The target was a bacterial RNA polymerase-binding regulatory protein of the Spx/MgsR family.

Target sequence: MALTVYGIPTCGTCKKACQWLDSHGIAYSFVNTKLNPPNRETIADWVNTLGAKPMRNTSGQSYRALGDEKKTWTDDQWIDAFAADAMLLKRPLWVKDSQAVLVGFRASDDELKVALG

Starting nanobody, numbered sequentially along its chain: QVQLVETGGGLVQTGGSLRLSCKASGRTESVHWMGWFRQAPGKERDFVAKINLRDGSTTYADSVKGRFTISRDNASNMVYLLMNNLKPEDTAVYYCAADLSVYRGSSRAEEYWYWGQGTQVTVSS

In silico complex, binder last:
């Protein structure tokens, strides 16, 4: 199993996710998306798998700055926005064996255990 | 969890040299970058140098380029900071830190999750 966690090191939820993985002995790679923004092709693959809606970081300043036109954006327009500003991506984003499987983290989340397999 | 322990600090005269060591233990496979930071009294932790543990690439703060060298020994889980031509301005507590991010690593202290206890370096006039 090749598990990659995409996120921001200053995000408390990302830190808790990696701590959870450590405590369960699960191997992973971490990608700081602020320094290493995913390219458009990678983001498109994620959106095709998860949909754009669960991937939106709706509580941040980047999201609020987009204006009302975002309400009518297609998935392709969201892919462009995510590629232009990785802060719009909800985090952590989990990729297992090169496939996006989940967004977010809750320590008691049975969905996480099922997604990781 | 990753534990980091610094050694090699001490008192040295201006123009002298010291070599700091950082031993990493625990789940070190998740660590892709090791860095050195320093904190002078009343100041924030400042970036000194970092090294990619996979390819050996290095980055230095401008204030130490040409005088300090970061290196690694992956077999022993060690990272070193060789400090030459020391100046009183180099006086600080030096910290080793670990950055887990693959690809580009950070030069910002708040993006490092694991830290050593620090080792004092004092450069006398």
């Amino acid at each position: 199993m090749a598990l990659t966690v995409y996120g921001i090191p200053t995000c408390g939820t990302c830190k808790k996710a990696c701590q959870w993985l450590d405590s369960h002995g699960i191997a992973y790679s971490f990608v700081n998306t602020k320094l290493n923004p995913p390219n458009r092709e990678t983001i498109a693959d994620w959106v095709n798998t998860l949909g754009a809606k669960p991937m939106r970081n709706t509580s941040g300043q980047s999201y609020r700055a987009l204006g009302d036109e975002k309400k009518t954006w297609t998935d392709d327009q969201w892919i462009d926005a995510f590629a232009a500003d990785a802060m719009l991506l909800k985090r952590p984003l989990w990729v297992k064996d090169s496939q996006a499987v989940l967004v977010g983290f809750r320590a008691s989340d049975d969905e996480l255990k099922v997604a990781l397999g | 969890q990753v534990q980091l322990v610094e050694t090699g600090g001490g008192l040295v005269q201006t123009g002298g040299s010291l070599r700091l060591s950082c031993k990493a233990s625990g789940r070190t496979e998740s660590v892709h970058w090791m860095g050195w930071f320093r904190q002078a009294p009343g100041k924030e932790r400042d970036f000194v140098a970092k090294i990619n543990l996979r390819d050996g690439s290095t980055t230095y703060a401008d204030s130490v380029k040409g005088r300090f060298t970061i290196s690694r020994d992956n077999a022993s889980n060690m990272v070193y900071l060789l400090m030459n031509n020391l100046k009183p301005e180099d006086t600080a507590v030096y910290y080793c830190a670990a950055d887990l991010s693959v690809y580009r690593g950070s030069s910002r202290a708040e993006e490092y999750w694991y830290w050593g206890q620090g080792t004092q370096v004092t450069v006398s006039s």

All structures and outcomes described here came from a predictive model rather than from measurement, and real binding may differ.

## Trial 1: Positions 104, 105 and 111

Three mutations were made in the nanobody's CDR3 loop: arginine 104 to aspartate, glycine 105 to tyrosine and glutamate 111 to methionine. Predicted binding was much weaker. Arg104 had rested against target Asn36 and hydrogen-bonded to it through its own backbone, while Gly105 had grazed target Leu35. Glu111 had lain against target Pro9 and hydrogen-bonded to Asn32, a bond methionine is poorly equipped to make. The model could not place the variant reliably, and the starting nanobody remained the working design.

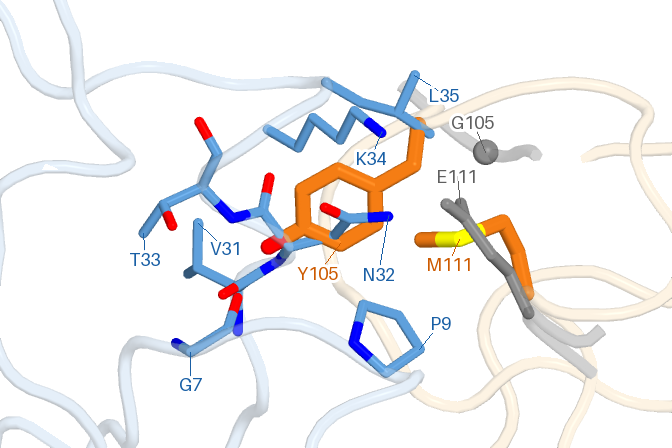
Glutamate 111 to methionine and glycine 105 to tyrosine, overlaid on the earlier pose, with old side chains gray, new ones orange and target residues, including Pro9, Asn32 and Leu35, blue. Throughout, dashed lines are the polar contacts of just the one model drawn; only those that persist from model to model count as bonds in the text.

## Trial 2: Positions 27, 104 and 114

Mutating arginine 27 to serine, arginine 104 to glycine and tyrosine 114 to leucine gave a large predicted loss. Arg27, in CDR1, had formed a salt bridge with Asp22 on a target helix and a hydrogen bond to the backbone of target Ile26. Tyr114 had also hydrogen-bonded to Asp22. Removing both partners of that carboxylate may have been costly, as may losing the side chain beside target Asn36, but no dependable pose emerged.

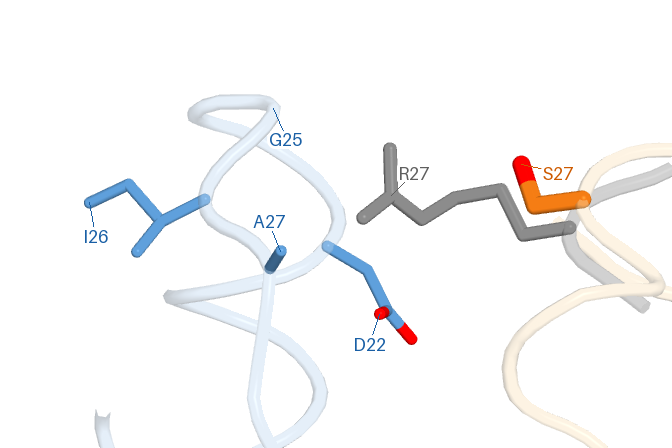
Arginine 27 to serine, overlaid on the earlier pose near target Asp22, Gly25 and Ile26.

## Trial 3: Positions 104, 106 and 111

This trial combined arginine 104 to leucine, serine 106 to valine and glutamate 111 to asparagine. By the model, the variant was far less likely to bind, and its placement was uncertain. Ser106 had only brushed target Leu35, so the contacts of Arg104 with target Asn36 and of Glu111 with target Pro9 and Asn32 seemed the likelier sources of the loss.

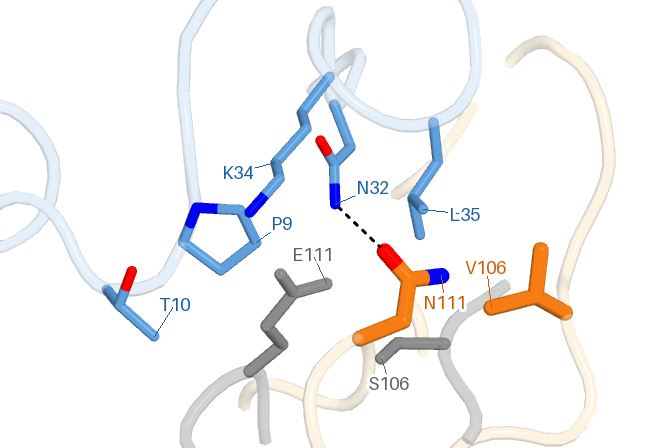
Glutamate 111 to asparagine and serine 106 to valine, with target Pro9, Asn32 and Leu35.

## Trial 4: Positions 101, 105 and 114

Serine 101 to alanine, glycine 105 to alanine and tyrosine 114 to phenylalanine together weakened predicted binding sharply. Ser101 had hydrogen-bonded to the backbone of target Asn32, and Tyr114 to target Asp22. The mutations removed both hydroxyl groups and added a methyl group near target Leu35. Lost hydrogen bonds or a less flexible loop could have been responsible, but there was no trustworthy complex to inspect.

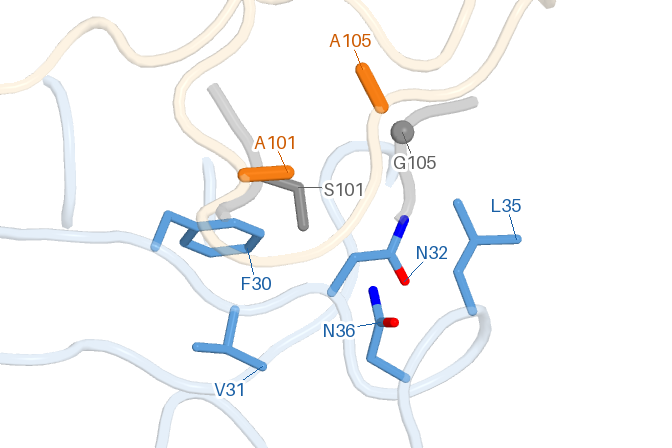
Serine 101 to alanine and glycine 105 to alanine, beside target Asn32, Leu35 and Asn36.

## Trial 5: Positions 31, 34 and 104

Mutating the nanobody's valine 31 to isoleucine, methionine 34 to isoleucine and arginine 104 to lysine gave a predicted gain. Lys104 kept the positive charge and both interactions with target Asn36, and it also lay against target Leu35, whose hydrocarbon surface plausibly suited lysine's flexible methylene chain. The two CDR1 positions made no consistent target contact before or after, though they could have influenced loop shape. The gain could not be assigned to one mutation, and all three entered the working design.

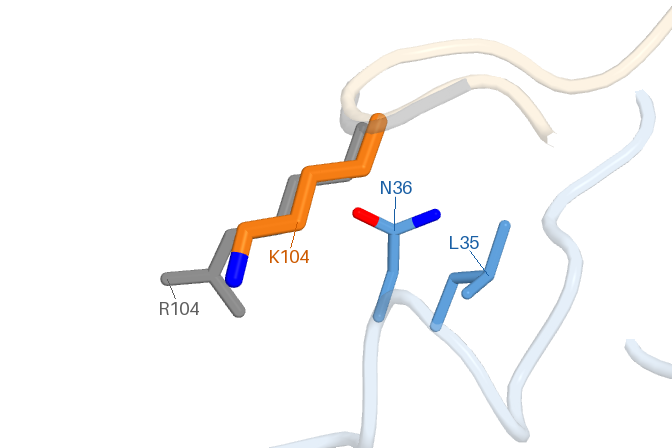
Arginine 104 to lysine, beside target Leu35 and Asn36.

## Trial 6: Positions 101, 111 and 114

Serine 101 to aspartate, glutamate 111 to arginine and tyrosine 114 to aspartate made predicted binding much weaker than that of the working design. No reliable pose was found. Ser101 and Glu111, both hydrogen-bond partners of target Asn32, had been altered in charge and size. Asp114 also put a negative charge where tyrosine had bonded to target Asp22, which might have caused repulsion.

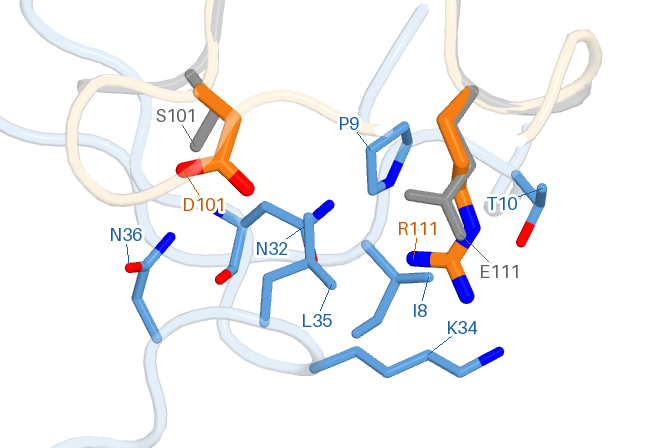
Serine 101 to aspartate and glutamate 111 to arginine, overlaid on the earlier pose near target Pro9, Asn32 and Lys34.

## Trial 7: Position 102

The single mutation valine 102 to tyrosine caused a large predicted loss. The backbone at this position still hydrogen-bonded to the backbone of Phe30, in a target strand, but no longer to target Asn36. Nearby, Ser101 gained a bond to Asn36 and stopped resting on target Asn32, while Leu100 settled against target Tyr28 and Phe30. The bulky ring apparently shifted the loop, and the new contacts did not compensate.

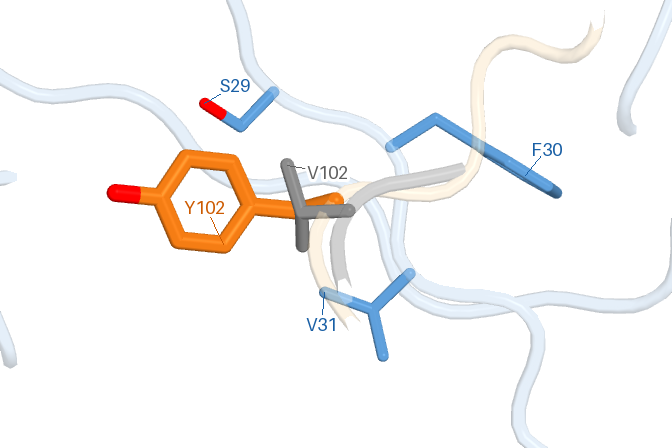
Valine 102 to tyrosine, alongside target Ser29, Phe30 and Val31.

## Trial 8: Positions 103, 105 and 106

With tyrosine 103 to asparagine, glycine 105 to arginine and serine 106 to threonine, the model judged binding far less likely. Tyr103 had covered target Val31 and Asn36, whereas the other two residues had only skimmed target Leu35. Asparagine offers much less packing surface than an aromatic ring, and arginine needs far more room than glycine. Either could have mattered, but the variant's position was unresolved.

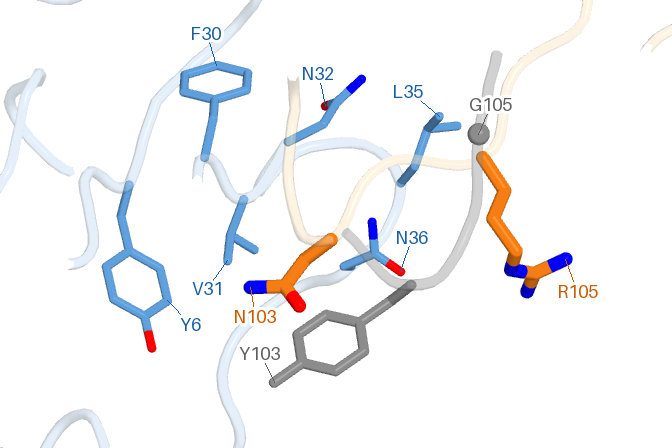
Tyrosine 103 to asparagine and glycine 105 to arginine, overlaid on the earlier pose near target Val31, Leu35 and Asn36.

## Trial 9: Positions 101, 103 and 104

Serine 101 to threonine, tyrosine 103 to asparagine and lysine 104 to tryptophan produced a large predicted loss, with no convincing pose. Between them, the original residues had engaged target Val31, Asn32, Leu35 and Asn36. Reshaping all three side chains probably spoiled that fit. Asn103 had now appeared in two much weaker predictions, although never as the only mutation.

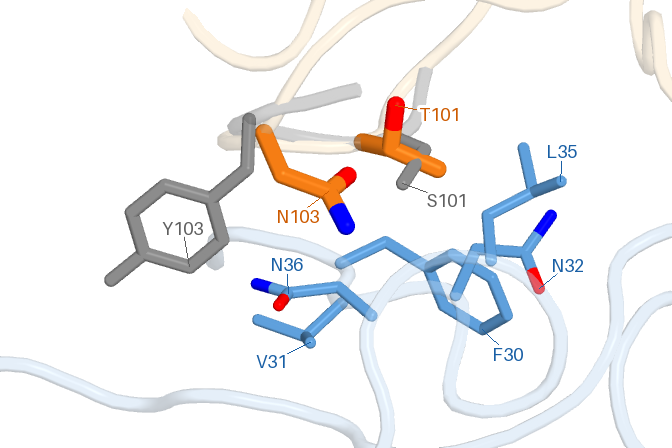
Serine 101 to threonine and tyrosine 103 to asparagine, with target Val31, Asn32 and Asn36.

## Trial 10: Position 113

Mutating tryptophan 113 to phenylalanine left predicted binding essentially unchanged. The smaller ring still sat against target Pro9, Lys15, Cys18 and Phe30, but gave up contact with Cys14 and the hydrogen bond to the Pro9 backbone. Elsewhere, the nanobody's Arg27 lost its bonds to target Asp22 and Ile26, its Ser30 engaged target Asp22 and Tyr28, and its Leu100 reached target Cys18. Aromatic packing may have been the main requirement, or the gains and losses may have cancelled. The working design kept Trp113.

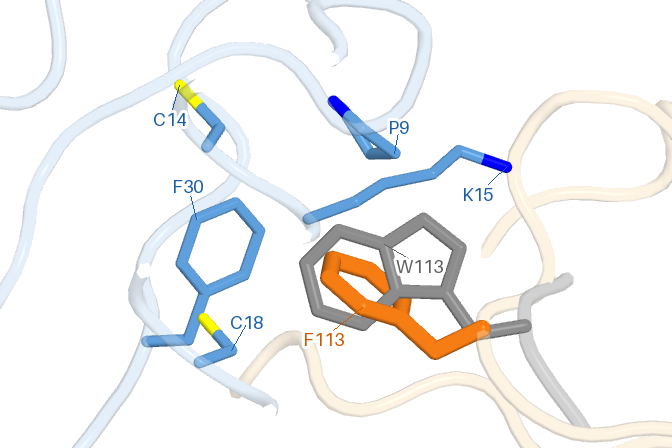
Tryptophan 113 to phenylalanine, among target Pro9, Cys14, Lys15, Cys18 and Phe30.

## Trial 11: Position 100

Leucine 100 to phenylalanine made predicted binding much weaker. Leucine had made only glancing contact with target Tyr28 and Phe30. Phenylalanine lay more fully against Tyr28, but Ser101 lost its packing with target Asn32, and Trp113 with target Cys14. The rigid ring may have displaced its neighbours, although these modest changes did not clearly account for so large an effect.

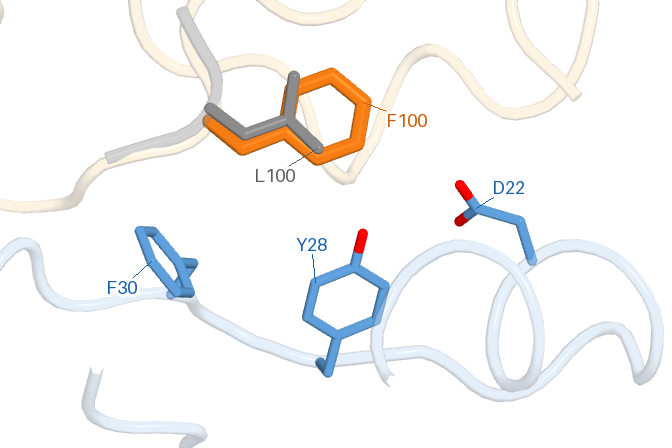
Leucine 100 to phenylalanine, near target Asp22, Tyr28 and Phe30.

## Trial 12: Positions 27, 103 and 111

Arginine 27 to asparagine, tyrosine 103 to valine and glutamate 111 to valine left the nanobody far less likely to bind, by the model. The mutations removed the charge paired with target Asp22, the ring lying over target Val31 and Asn36, and the carboxylate bonded to target Asn32. With three regions disturbed and no credible pose, their contributions could not be separated.

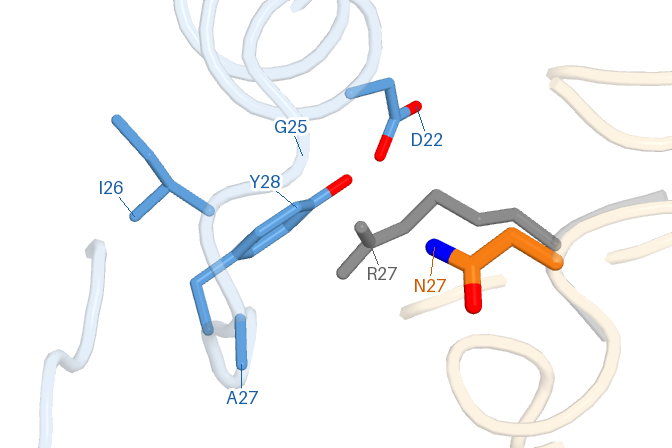
Arginine 27 to asparagine, overlaid on the earlier pose near target Asp22, Ile26 and Tyr28.

## Trial 13: Position 100

Mutating leucine 100 to threonine brought a large predicted loss. The shorter side chain retained only a faint contact with target Phe30. Arg27 lost its salt bridge to target Asp22 and its bond to the target Ile26 backbone, and Ser101 no longer nestled against target Asn32. Threonine seemingly offered nothing in exchange.

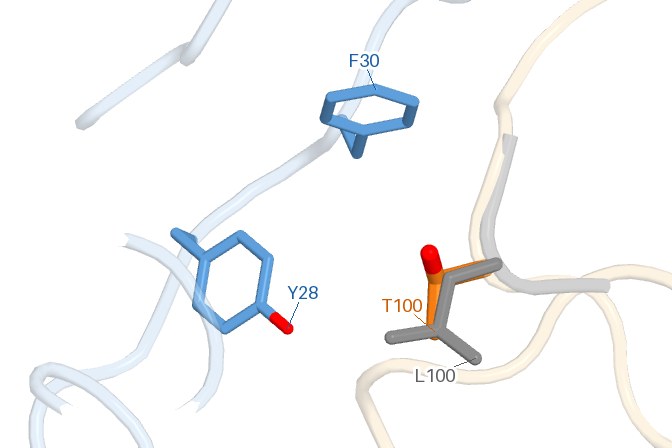
Leucine 100 to threonine, near target Tyr28 and Phe30.

## Trial 14: Position 100

Leucine 100 to arginine made predicted binding stronger. Where leucine had merely grazed the target, Arg100 formed a salt bridge with target Asp22 and both hydrogen-bonded to and lay against target Tyr28. The same Arg27 and Ser101 contacts disappeared as with threonine, so those losses alone had not decided the outcome. The likely difference was that arginine's long, charged side chain took over the pairing with Asp22, which neither threonine nor phenylalanine could do. Arg100 joined the working design.

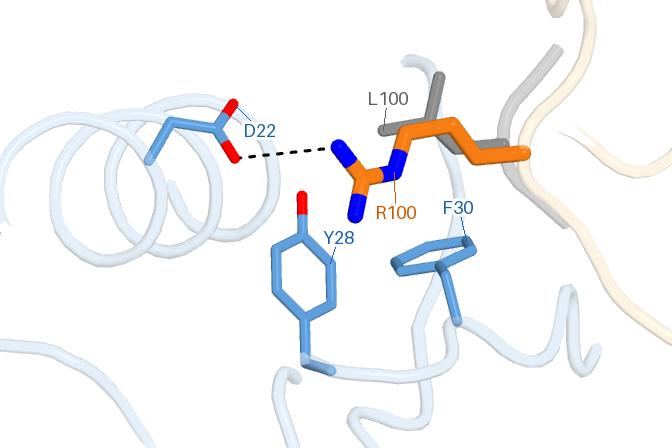
Leucine 100 to arginine, near target Asp22, Tyr28 and Phe30.

## Trial 15: Position 111

Glutamate 111 to arginine, made alone, resulted in a large predicted loss, and the model could no longer settle on a pose. Glutamate had fitted against target Pro9 and hydrogen-bonded to Asn32. Arginine is longer, donates hydrogen bonds rather than accepting them, and would have brought positive charge near target Lys34. Any of these differences could have contributed, and the working design kept Glu111.

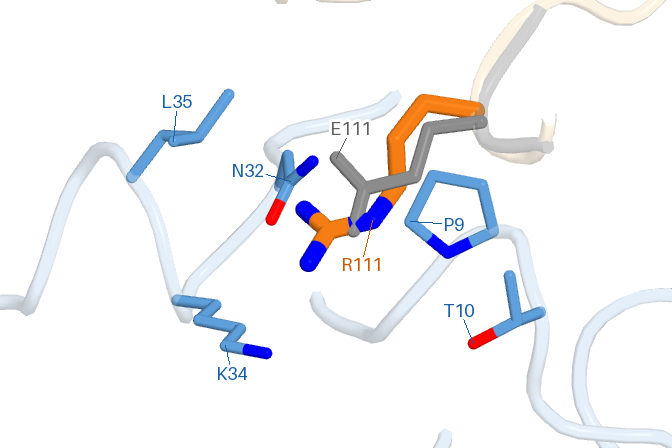
Glutamate 111 to arginine, overlaid on the earlier pose near target Pro9, Asn32 and Lys34.

## What the predictions favored

The best design came from trial 14, and its predicted binding was much stronger than that of the starting nanobody. It carried valine 31 to isoleucine, methionine 34 to isoleucine, leucine 100 to arginine and arginine 104 to lysine.

Final sequence: QVQLVETGGGLVQTGGSLRLSCKASGRTESIHWIGWFRQAPGKERDFVAKINLRDGSTTYADSVKGRFTISRDNASNMVYLLMNNLKPEDTAVYYCAADRSVYKGSSRAEEYWYWGQGTQVTVSS

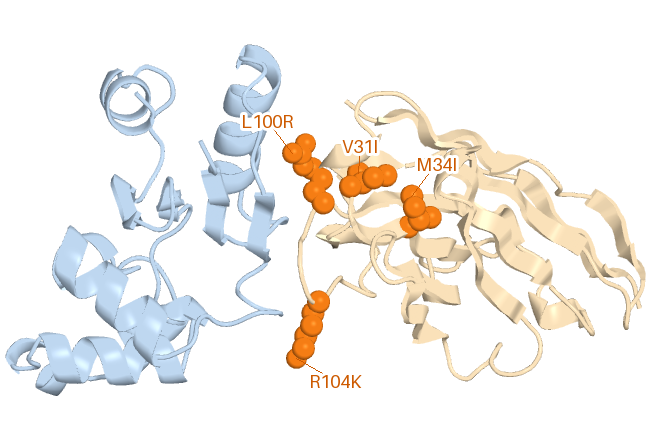
The final complex, with the target pale blue, the nanobody pale orange and side chains that differ from the start as orange spheres.

CDR3 carried the modelled interface. At position 100, the predictions favored a long, positive side chain able to reach target Asp22 and Tyr28. Next came compact Ser101 and Val102, hydrogen-bonded to the target backbone at Asn32 and Phe30 respectively, and aromatic Tyr103 over target Val31 and Asn36. Lys104 lay against target Leu35 and Asn36, though its benefit was never separated from that of the two isoleucines. Farther along, Glu110 met target Thr10, acidic Glu111 engaged target Pro9 and Asn32, and either tryptophan or phenylalanine at 113 covered target Pro9, Cys18 and Phe30.

The clearest choices to avoid, each a large predicted loss on its own, were phenylalanine or threonine at 100, tyrosine at 102 and arginine at 111. Every variant that replaced Ser101, Tyr103, Gly105 or Tyr114 also fared badly in the model, so the predictions favored keeping them, although that evidence came only from combined mutations.